# Nanobody changes at the strand face of a YgiT-type zinc finger

A glutamate sits on a strand of this bacterial YgiT-type zinc finger, just before two tyrosines and near cysteine-bearing loops. The binder facing it is a nanobody, numbered sequentially along its chain rather than by an antibody scheme. All structures here are predictions, and every effect on binding is computed from them, not measured.

Target sequence: MKCLICQQGETKQGKVTVPLEREGVILIFKNVPAEVCENCGEYYLSEQTTDLLLEQAENAIAHGTQLEVRQFAA

Starting nanobody: QVQLQESGGGLVQAGGSLRLSCTTSGFTEGLQSLSWFRQAPGEEREFVGRIEVVTGPTRYADSVKGRFTISRDNAKNTFYLQMNSLKTEDTAVYYCAARYLAELGPYWGQGTQVTVSS

This is the structural model for those sequences.
């Protein structure tokens, strides 16, 4: 699709690393499916992928995690 | 509501420097990146640079690499674009854009004019 940010690039399916900081906790999710702009590097997650990331972040915080690098699991 | 306000634009001689600010009015929790874009009259919007808020890395368009630097203040609600060695082709309206994980599109500021005279 046409990039919504730069309006000059096309997006392509790819994998990205998504860092999150929440409640002082840093989580880094590797291999997250995304549409990635070939021009500016902006990435776009589906609503389903975003919901899964946020749920996994809440679970990590509830278990006392302070810093974690994990693979994204759909 | 997230609102962004750019400031610091103006008229500057070629070879000069200018520092733009982008102030976020509201909370910054969940902020993934802050980007700078520019648009000259009759041109498409051009990516200038981005800072990844959580981890800190920056990236820049080739046309500004080595001349422009993005930074953040200690209060973490203001971001800066330091522009050095300015050229007439840097003349544009400069926008900041804030991107949050749970949002499809970024929040845009209203823009600040930068004019570089020879």
């Amino acid at each position: 699709m046409k990039c919504l940010i730069c309006q000059q690039g096309e997006t392509k399916q790819g994998k990205v690393t998504v860092p999150l900081e929440r409640e002082g906790v840093i989580l880094i999710f590797k291999n997250v499916p995304a549409e990635v702009c070939e021009n500016c590097g902006e990435y776009y997650l589906s609503e389903q992928t975003t919901d899964l990331l946020l749920e996994q972040a809440e679970n990590a915080i509830a278990h006392g995690t302070q810093l974690e690098v994990r693979q994204f699991a759909a | 509501q997230v609102q962004l306000q750019e400031s610091g634009g103006g008229l500057v001689q070629a070879g000069g420097s200018l520092r733009l600010s982008c102030t976020t009015s509201g909370f910054t929790e969940g902020l993934q990146s802050l980007s700078w874009f520019r648009q000259a009259p009759g041109e498409e919007r051009e990516f200038v640079g981005r800072i990844e808020v959580v981890t800190g890395p920056t990236r820049y368009a080739d046309s500004v690499k080595g001349r422009f630097t993005i930074s953040r203040d200690n209060a973490k609600n203001t971001f800066y674009l330091q522009m050095n060695s300015l050229k007439t082709e840097d003349t544009a309206v400069y926008y900041c854009a804030a991107r949050y994980l749970a949002e499809l599109g970024p929040y845009w500021g209203q823009g600040t004019q930068v004019t570089v005279s020879s």

That glutamate, target E42, initially forms salt bridges with binder R50 and R99. Binder V54 lies against target P19, L20 and E21, while framework residues F37 and F47 cover target I5, C6 and C40. Each candidate is compared with the parent sequence, the best design up to that point.

## E29->D/V54->I/R99->K

Predicted binding is essentially unchanged by these conservative changes, one in each CDR. Binder D29 only grazes target E23, and I54 keeps the valine's partners. K99 retains the salt bridge to target E42 and the hydrogen bond to the Y43 backbone, but packs against E42 instead of Y44. The starting design remains the parent sequence.

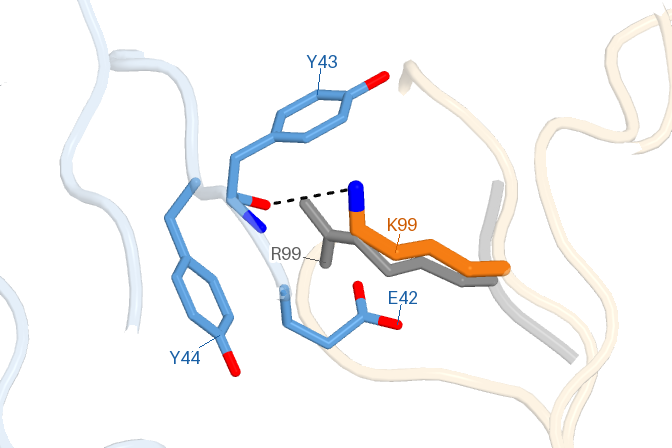
R99->K, with the old side chain in gray, the new one in orange, and target E42, Y43 and Y44 in blue. Here and below, any dashes link polar atoms that lie close in one sampled model; only those that persist from model to model count as bonds in the text.

## L104->E

This CDR3 change is predicted to be tolerated, without a gain. Neither leucine nor glutamate makes a lasting contact with the target, which probably explains why the added charge matters little. The change is not kept.

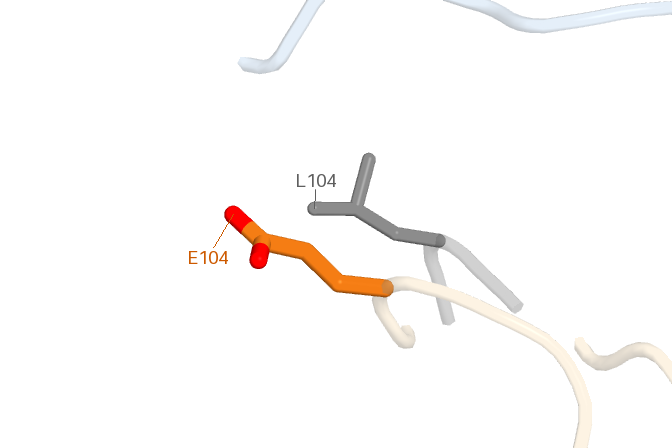
L104->E, with no target residue near enough to draw.

## V54->I/Y100->F/G105->E

Together these changes are predicted to stabilize the complex greatly, and all three enter the parent sequence. Binder I54 still meets target P19, L20 and E21, while CDR3 positions 100 and 105 have no persistent partner before or after. Elsewhere, binder R59 gains hydrogen bonds to the backbone of target E38 and N39, and R99 settles against E42. Altered loop shape may be responsible, but no single change can be credited.

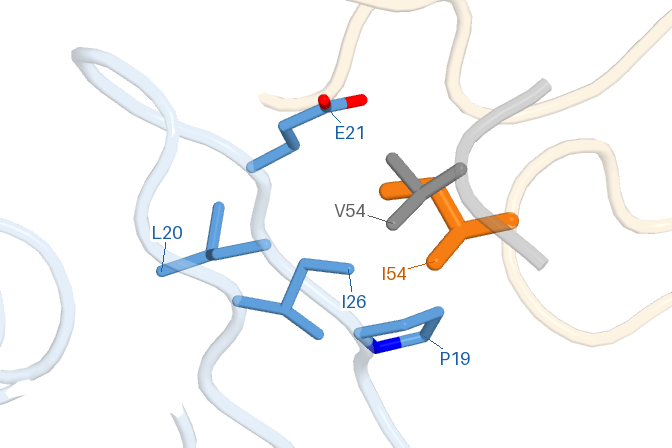
V54->I beside target P19, L20, E21 and I26.

## R99->N

Asparagine at this CDR3 position is computed to be unfavorable and is dropped. Arginine reaches target I5 and Y44, pairs with E42 and bonds to the Y43 backbone. The shorter, neutral amide only touches and hydrogen-bonds to E42, suggesting that reach, charge or both matter.

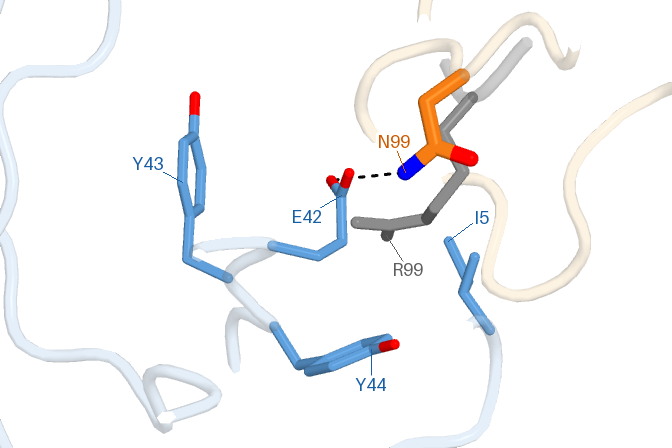
R99->N among target I5, E42, Y43 and Y44.

## R99->K

With lysine introduced alone, the modelled interface improves, and K99 is carried forward. It rests against target E42 and Y44 but gives up arginine's salt bridge, I5 contact and bond to the Y43 backbone. Binder Q32 now bonds to that backbone, so the slimmer cation may leave room for its neighbor. The same change brought no net gain in the first candidate, where the surrounding sequence differed.

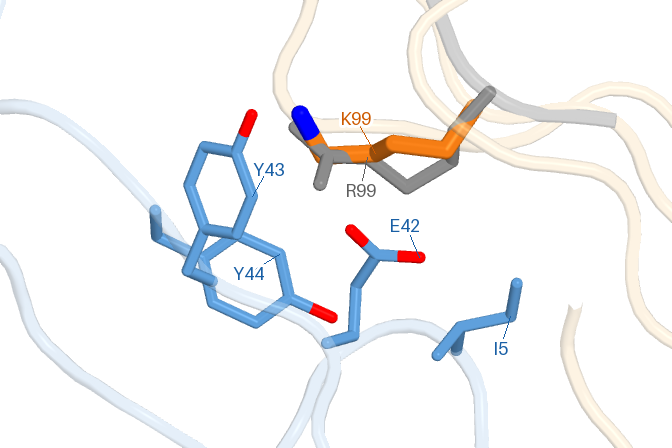
R99->K with target I5, E42, Y43 and Y44.

## R50->V

Predicted binding is sharply reduced by this CDR2 change, so R50 stays. Arginine lies over target G41 and E42 and forms a salt bridge with the latter, which valine scarcely reaches. Binder R59 also loses its bonds to the target E38 and N39 backbone, so R50 may help seat this whole patch.

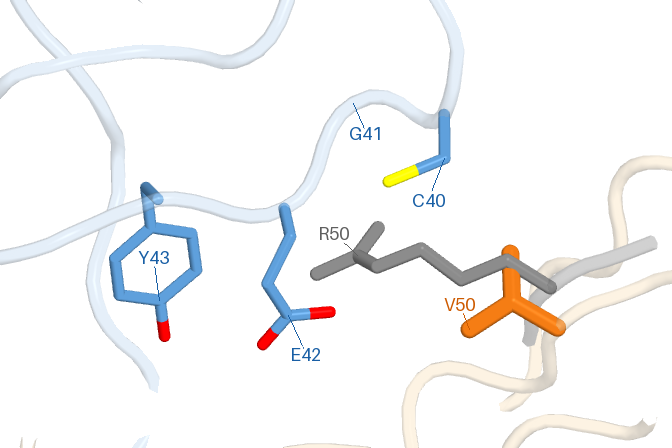
R50->V facing target C40, G41, E42 and Y43.

## V53->A

Trimming this CDR2 side chain is predicted to be advantageous, and A53 joins the parent sequence. Valine has no stable target contact, and alanine only brushes target P19. Binder R50 gains a hydrogen bond to the target G41 backbone, which points to an indirect benefit, perhaps a better-seated loop.

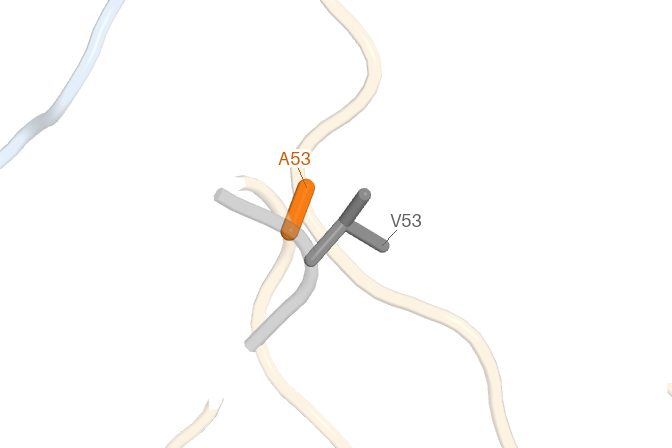
V53->A, with no target residue close enough to appear.

## Q32->Y

Tyrosine in this CDR1 position is predicted to destabilize the complex severely and is not adopted. Glutamine hydrogen-bonds to target E42 and the Y43 backbone while lying against Y43. The ring preserves the packing but neither bond, probably because it cannot place a polar group where the amide sits.

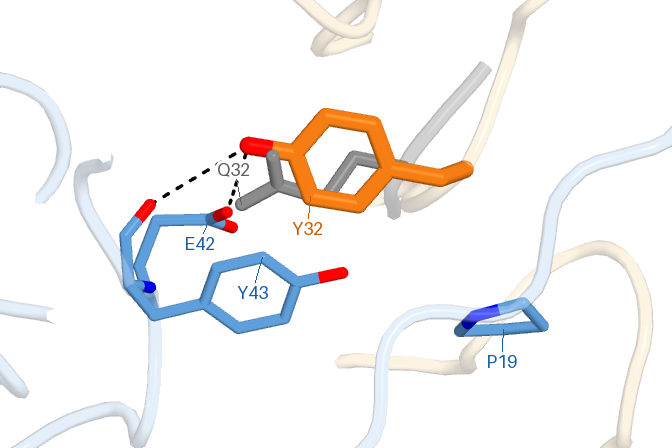
Q32->Y near target P19, E42 and Y43.

## K99->A

The modelled interface deteriorates with alanine here, and the parent sequence keeps K99. A methyl group loses target Y44 and hardly meets E42, while binder L101 slips away from target V18. As with asparagine, the likely shortfall is the absence of a long, positive side chain.

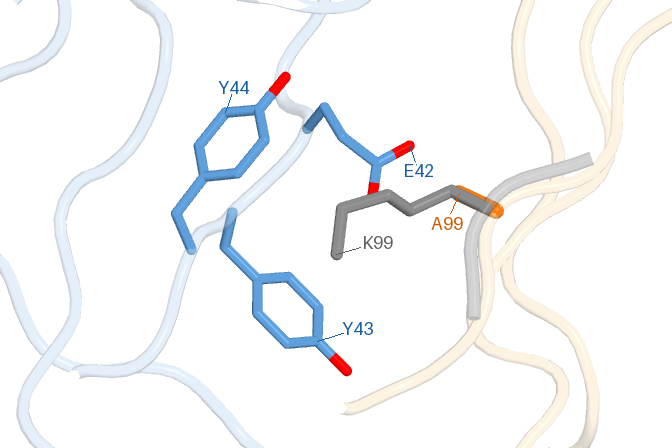
K99->A beside target E42, Y43 and Y44.

## Q32->L/A102->I/P106->V

This candidate is computed to be strongly unfavorable, and none of its changes is kept. Binder L32 still touches target Y43 but cannot make glutamine's hydrogen bonds. In CDR3, I102 reaches target L54, and V106 keeps proline's contact with I5. New polar contacts from binder R50 and K99 do not compensate. Losing the amide is a plausible cause given the tyrosine result, though this candidate does not isolate it.

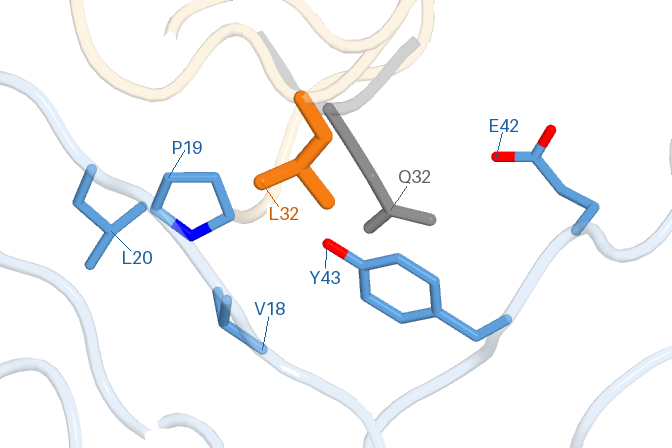
Q32->L with target V18, P19, L20, E42 and Y43.

## I54->G

Removing this CDR2 side chain is predicted to be damaging, so I54 remains. Isoleucine covers target P19, L20 and E21, whereas glycine holds none of them. The lost packing is the simplest explanation, and a looser backbone may add to it.

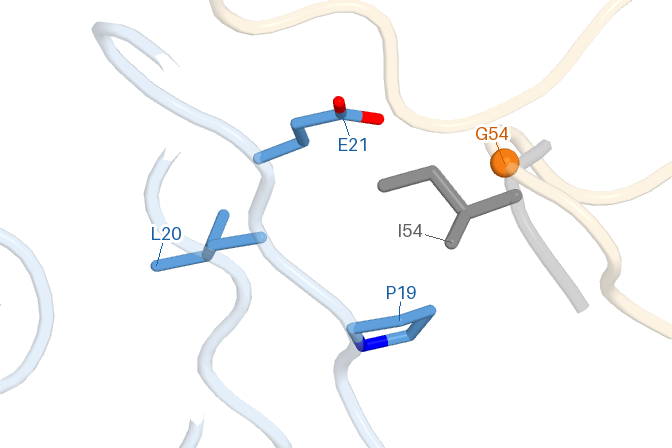
I54->G over target P19, L20 and E21.

## E52->A/A102->G/E105->P

Predicted binding is reduced, leaving the parent sequence as it is. Binder position 52 in CDR2 has no regular partner either way, position 102 still skims target T50, and P105 loses a faint contact with target L4. These small differences do not explain the result, although glycine and proline could reshape CDR3.

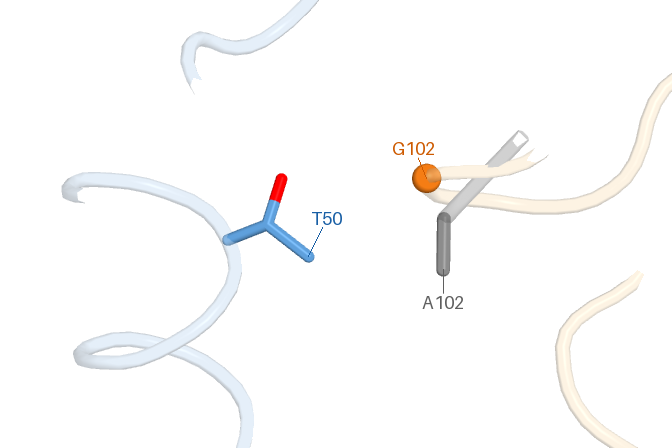
A102->G next to target T50.

## L101->I

This CDR3 change is computed to be favorable and is carried forward. Leucine contacts target V18, L20 and L45, while isoleucine keeps only V18. Binder L104, however, now lies against target Y44. Branching closer to the backbone may reposition the loop enough to outweigh the local losses.

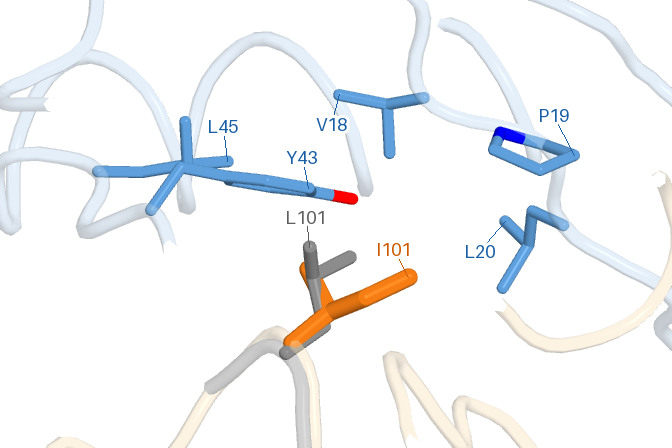
L101->I among target V18, P19, L20, Y43 and L45.

## R50->N

Asparagine is predicted to destabilize the complex and is discarded. It bonds to the backbone of target C40, but forfeits arginine's E42 salt bridge, G41 hydrogen bond and packing against both. Binder W108 also leaves target I5. A short polar group appears unable to replace the long cation.

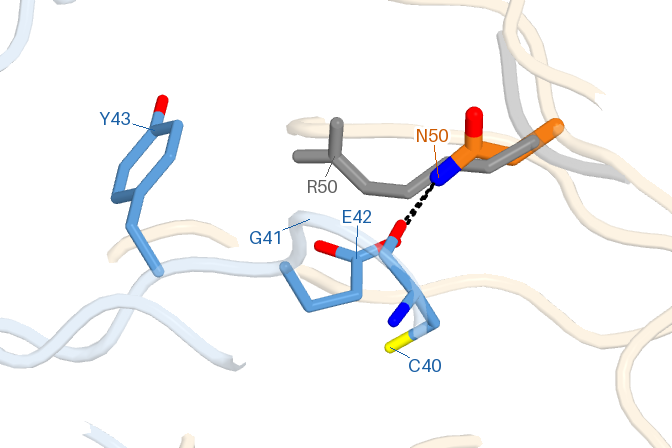
R50->N near target C40, G41, E42 and Y43.

## A97->P

With proline at the base of CDR3, the modelled interface deteriorates, so A97 stays. Proline actually packs against target I5, which alanine only grazes. The contacts therefore do not explain the loss; proline's restricted backbone and missing amide hydrogen may suit this position poorly.

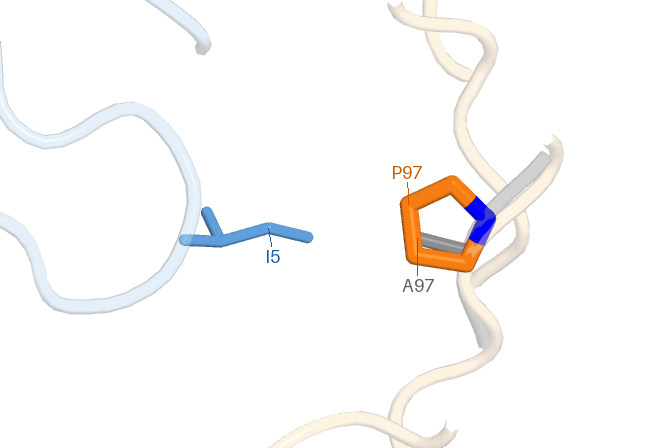
A97->P beside target I5.

## R50->W

Tryptophan is predicted to be damaging and is not retained. It hydrogen-bonds to target E42 but lacks the salt bridge and the G41 contacts. Binder E52 gains target P19, while I54 loses L20 and E21, suggesting that the bulky ring displaces CDR2.

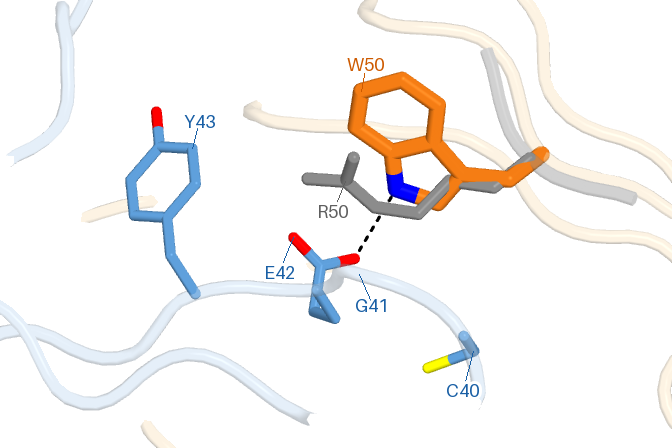
R50->W facing target C40, G41, E42 and Y43.

## E52->L

This CDR2 change is computed to be unfavorable, and E52 remains. A glancing contact with target T17 gives way to one with Y43. Binder K99 gains target I5, but packing is lost between binder R50 and target E42, R59 and G41, and W108 and I5. The cost seems to arise indirectly, through those other residues.

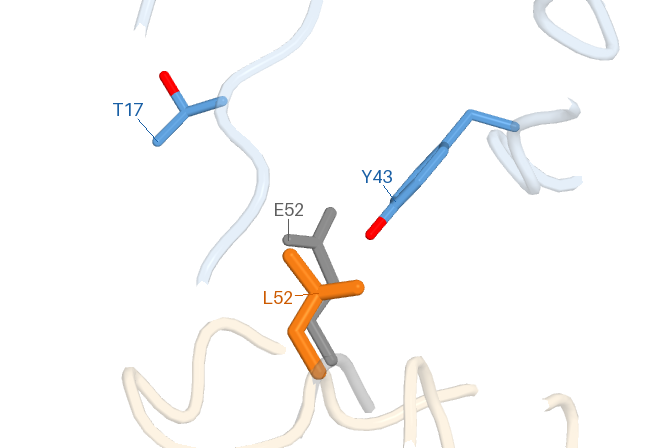
E52->L with target T17 and Y43.

## Q32->R

Predicted binding is greatly reduced, and the parent sequence keeps Q32. Arginine retains the backbone bond and packing with target Y43 and even forms a salt bridge with E42. Elsewhere, binder R50 and L104 gain contacts, while R59 loses its bond to target E38. These contacts do not account for so large a drop, though another cation may crowd binder R50 and K99 around the same glutamate.

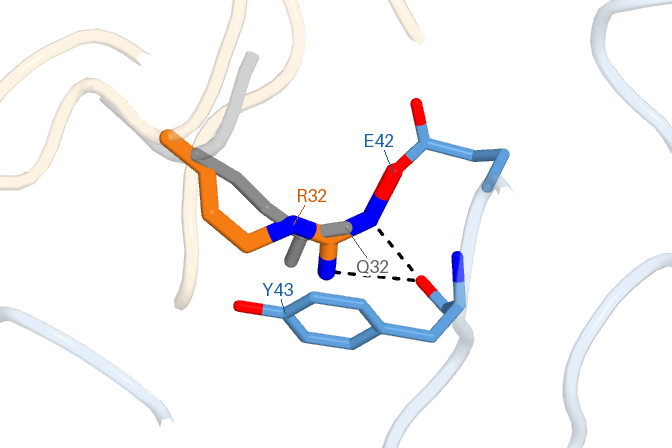
Q32->R beside target E42 and Y43.

## V53->A/V54->I/R99->K/Y100->F/L101->I/G105->E

The best design overall is the candidate that adds L101->I, and it carries these six changes. Its predicted binding is greatly improved over the start, and its interface is modelled with confidence.

Final nanobody: QVQLQESGGGLVQAGGSLRLSCTTSGFTEGLQSLSWFRQAPGEEREFVGRIEAITGPTRYADSVKGRFTISRDNAKNTFYLQMNSLKTEDTAVYYCAAKFIAELEPYWGQGTQVTVSS

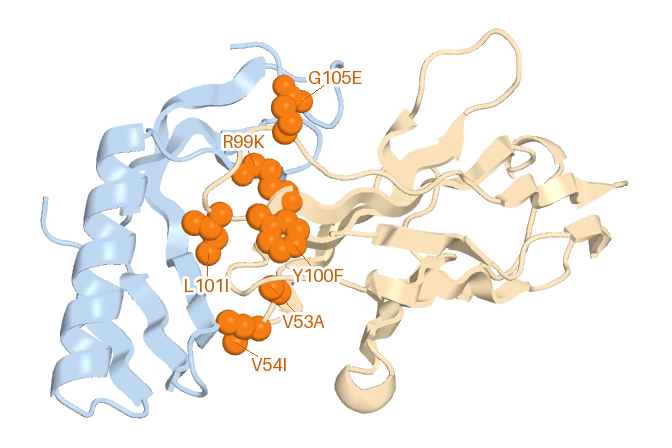
The whole final complex, with the target in pale blue, the binder in pale orange and side chains that differ from the start as orange spheres.

## What this target wants

The predictions favor a specific arrangement around target E42: arginine at binder position 50 for the salt bridge, glutamine at 32 for hydrogen bonds to E42 and the Y43 backbone, and a long cation at 99, preferably lysine. Binder S33 adds a bond to E42, and R59 holds the backbone of target E38 and N39.

Around this polar center, the models favor nonpolar cover: binder I54 on target P19 to E21, I101 on V18 and L104 on Y44, with a small residue at 53. Binder F37, F47, P106 and W108 cover the cysteine-bearing loops, though none is varied alone. F100 and E105 are supported only as part of a combined change.

The predictions argue against replacing binder Q32 or R50, shortening 99 to alanine or asparagine, stripping the side chain from 54, or placing leucine at 52 or proline at 97. An extra local contact, even a salt bridge, does not ensure better predicted binding, so each change is best judged together with what happens to its neighbors.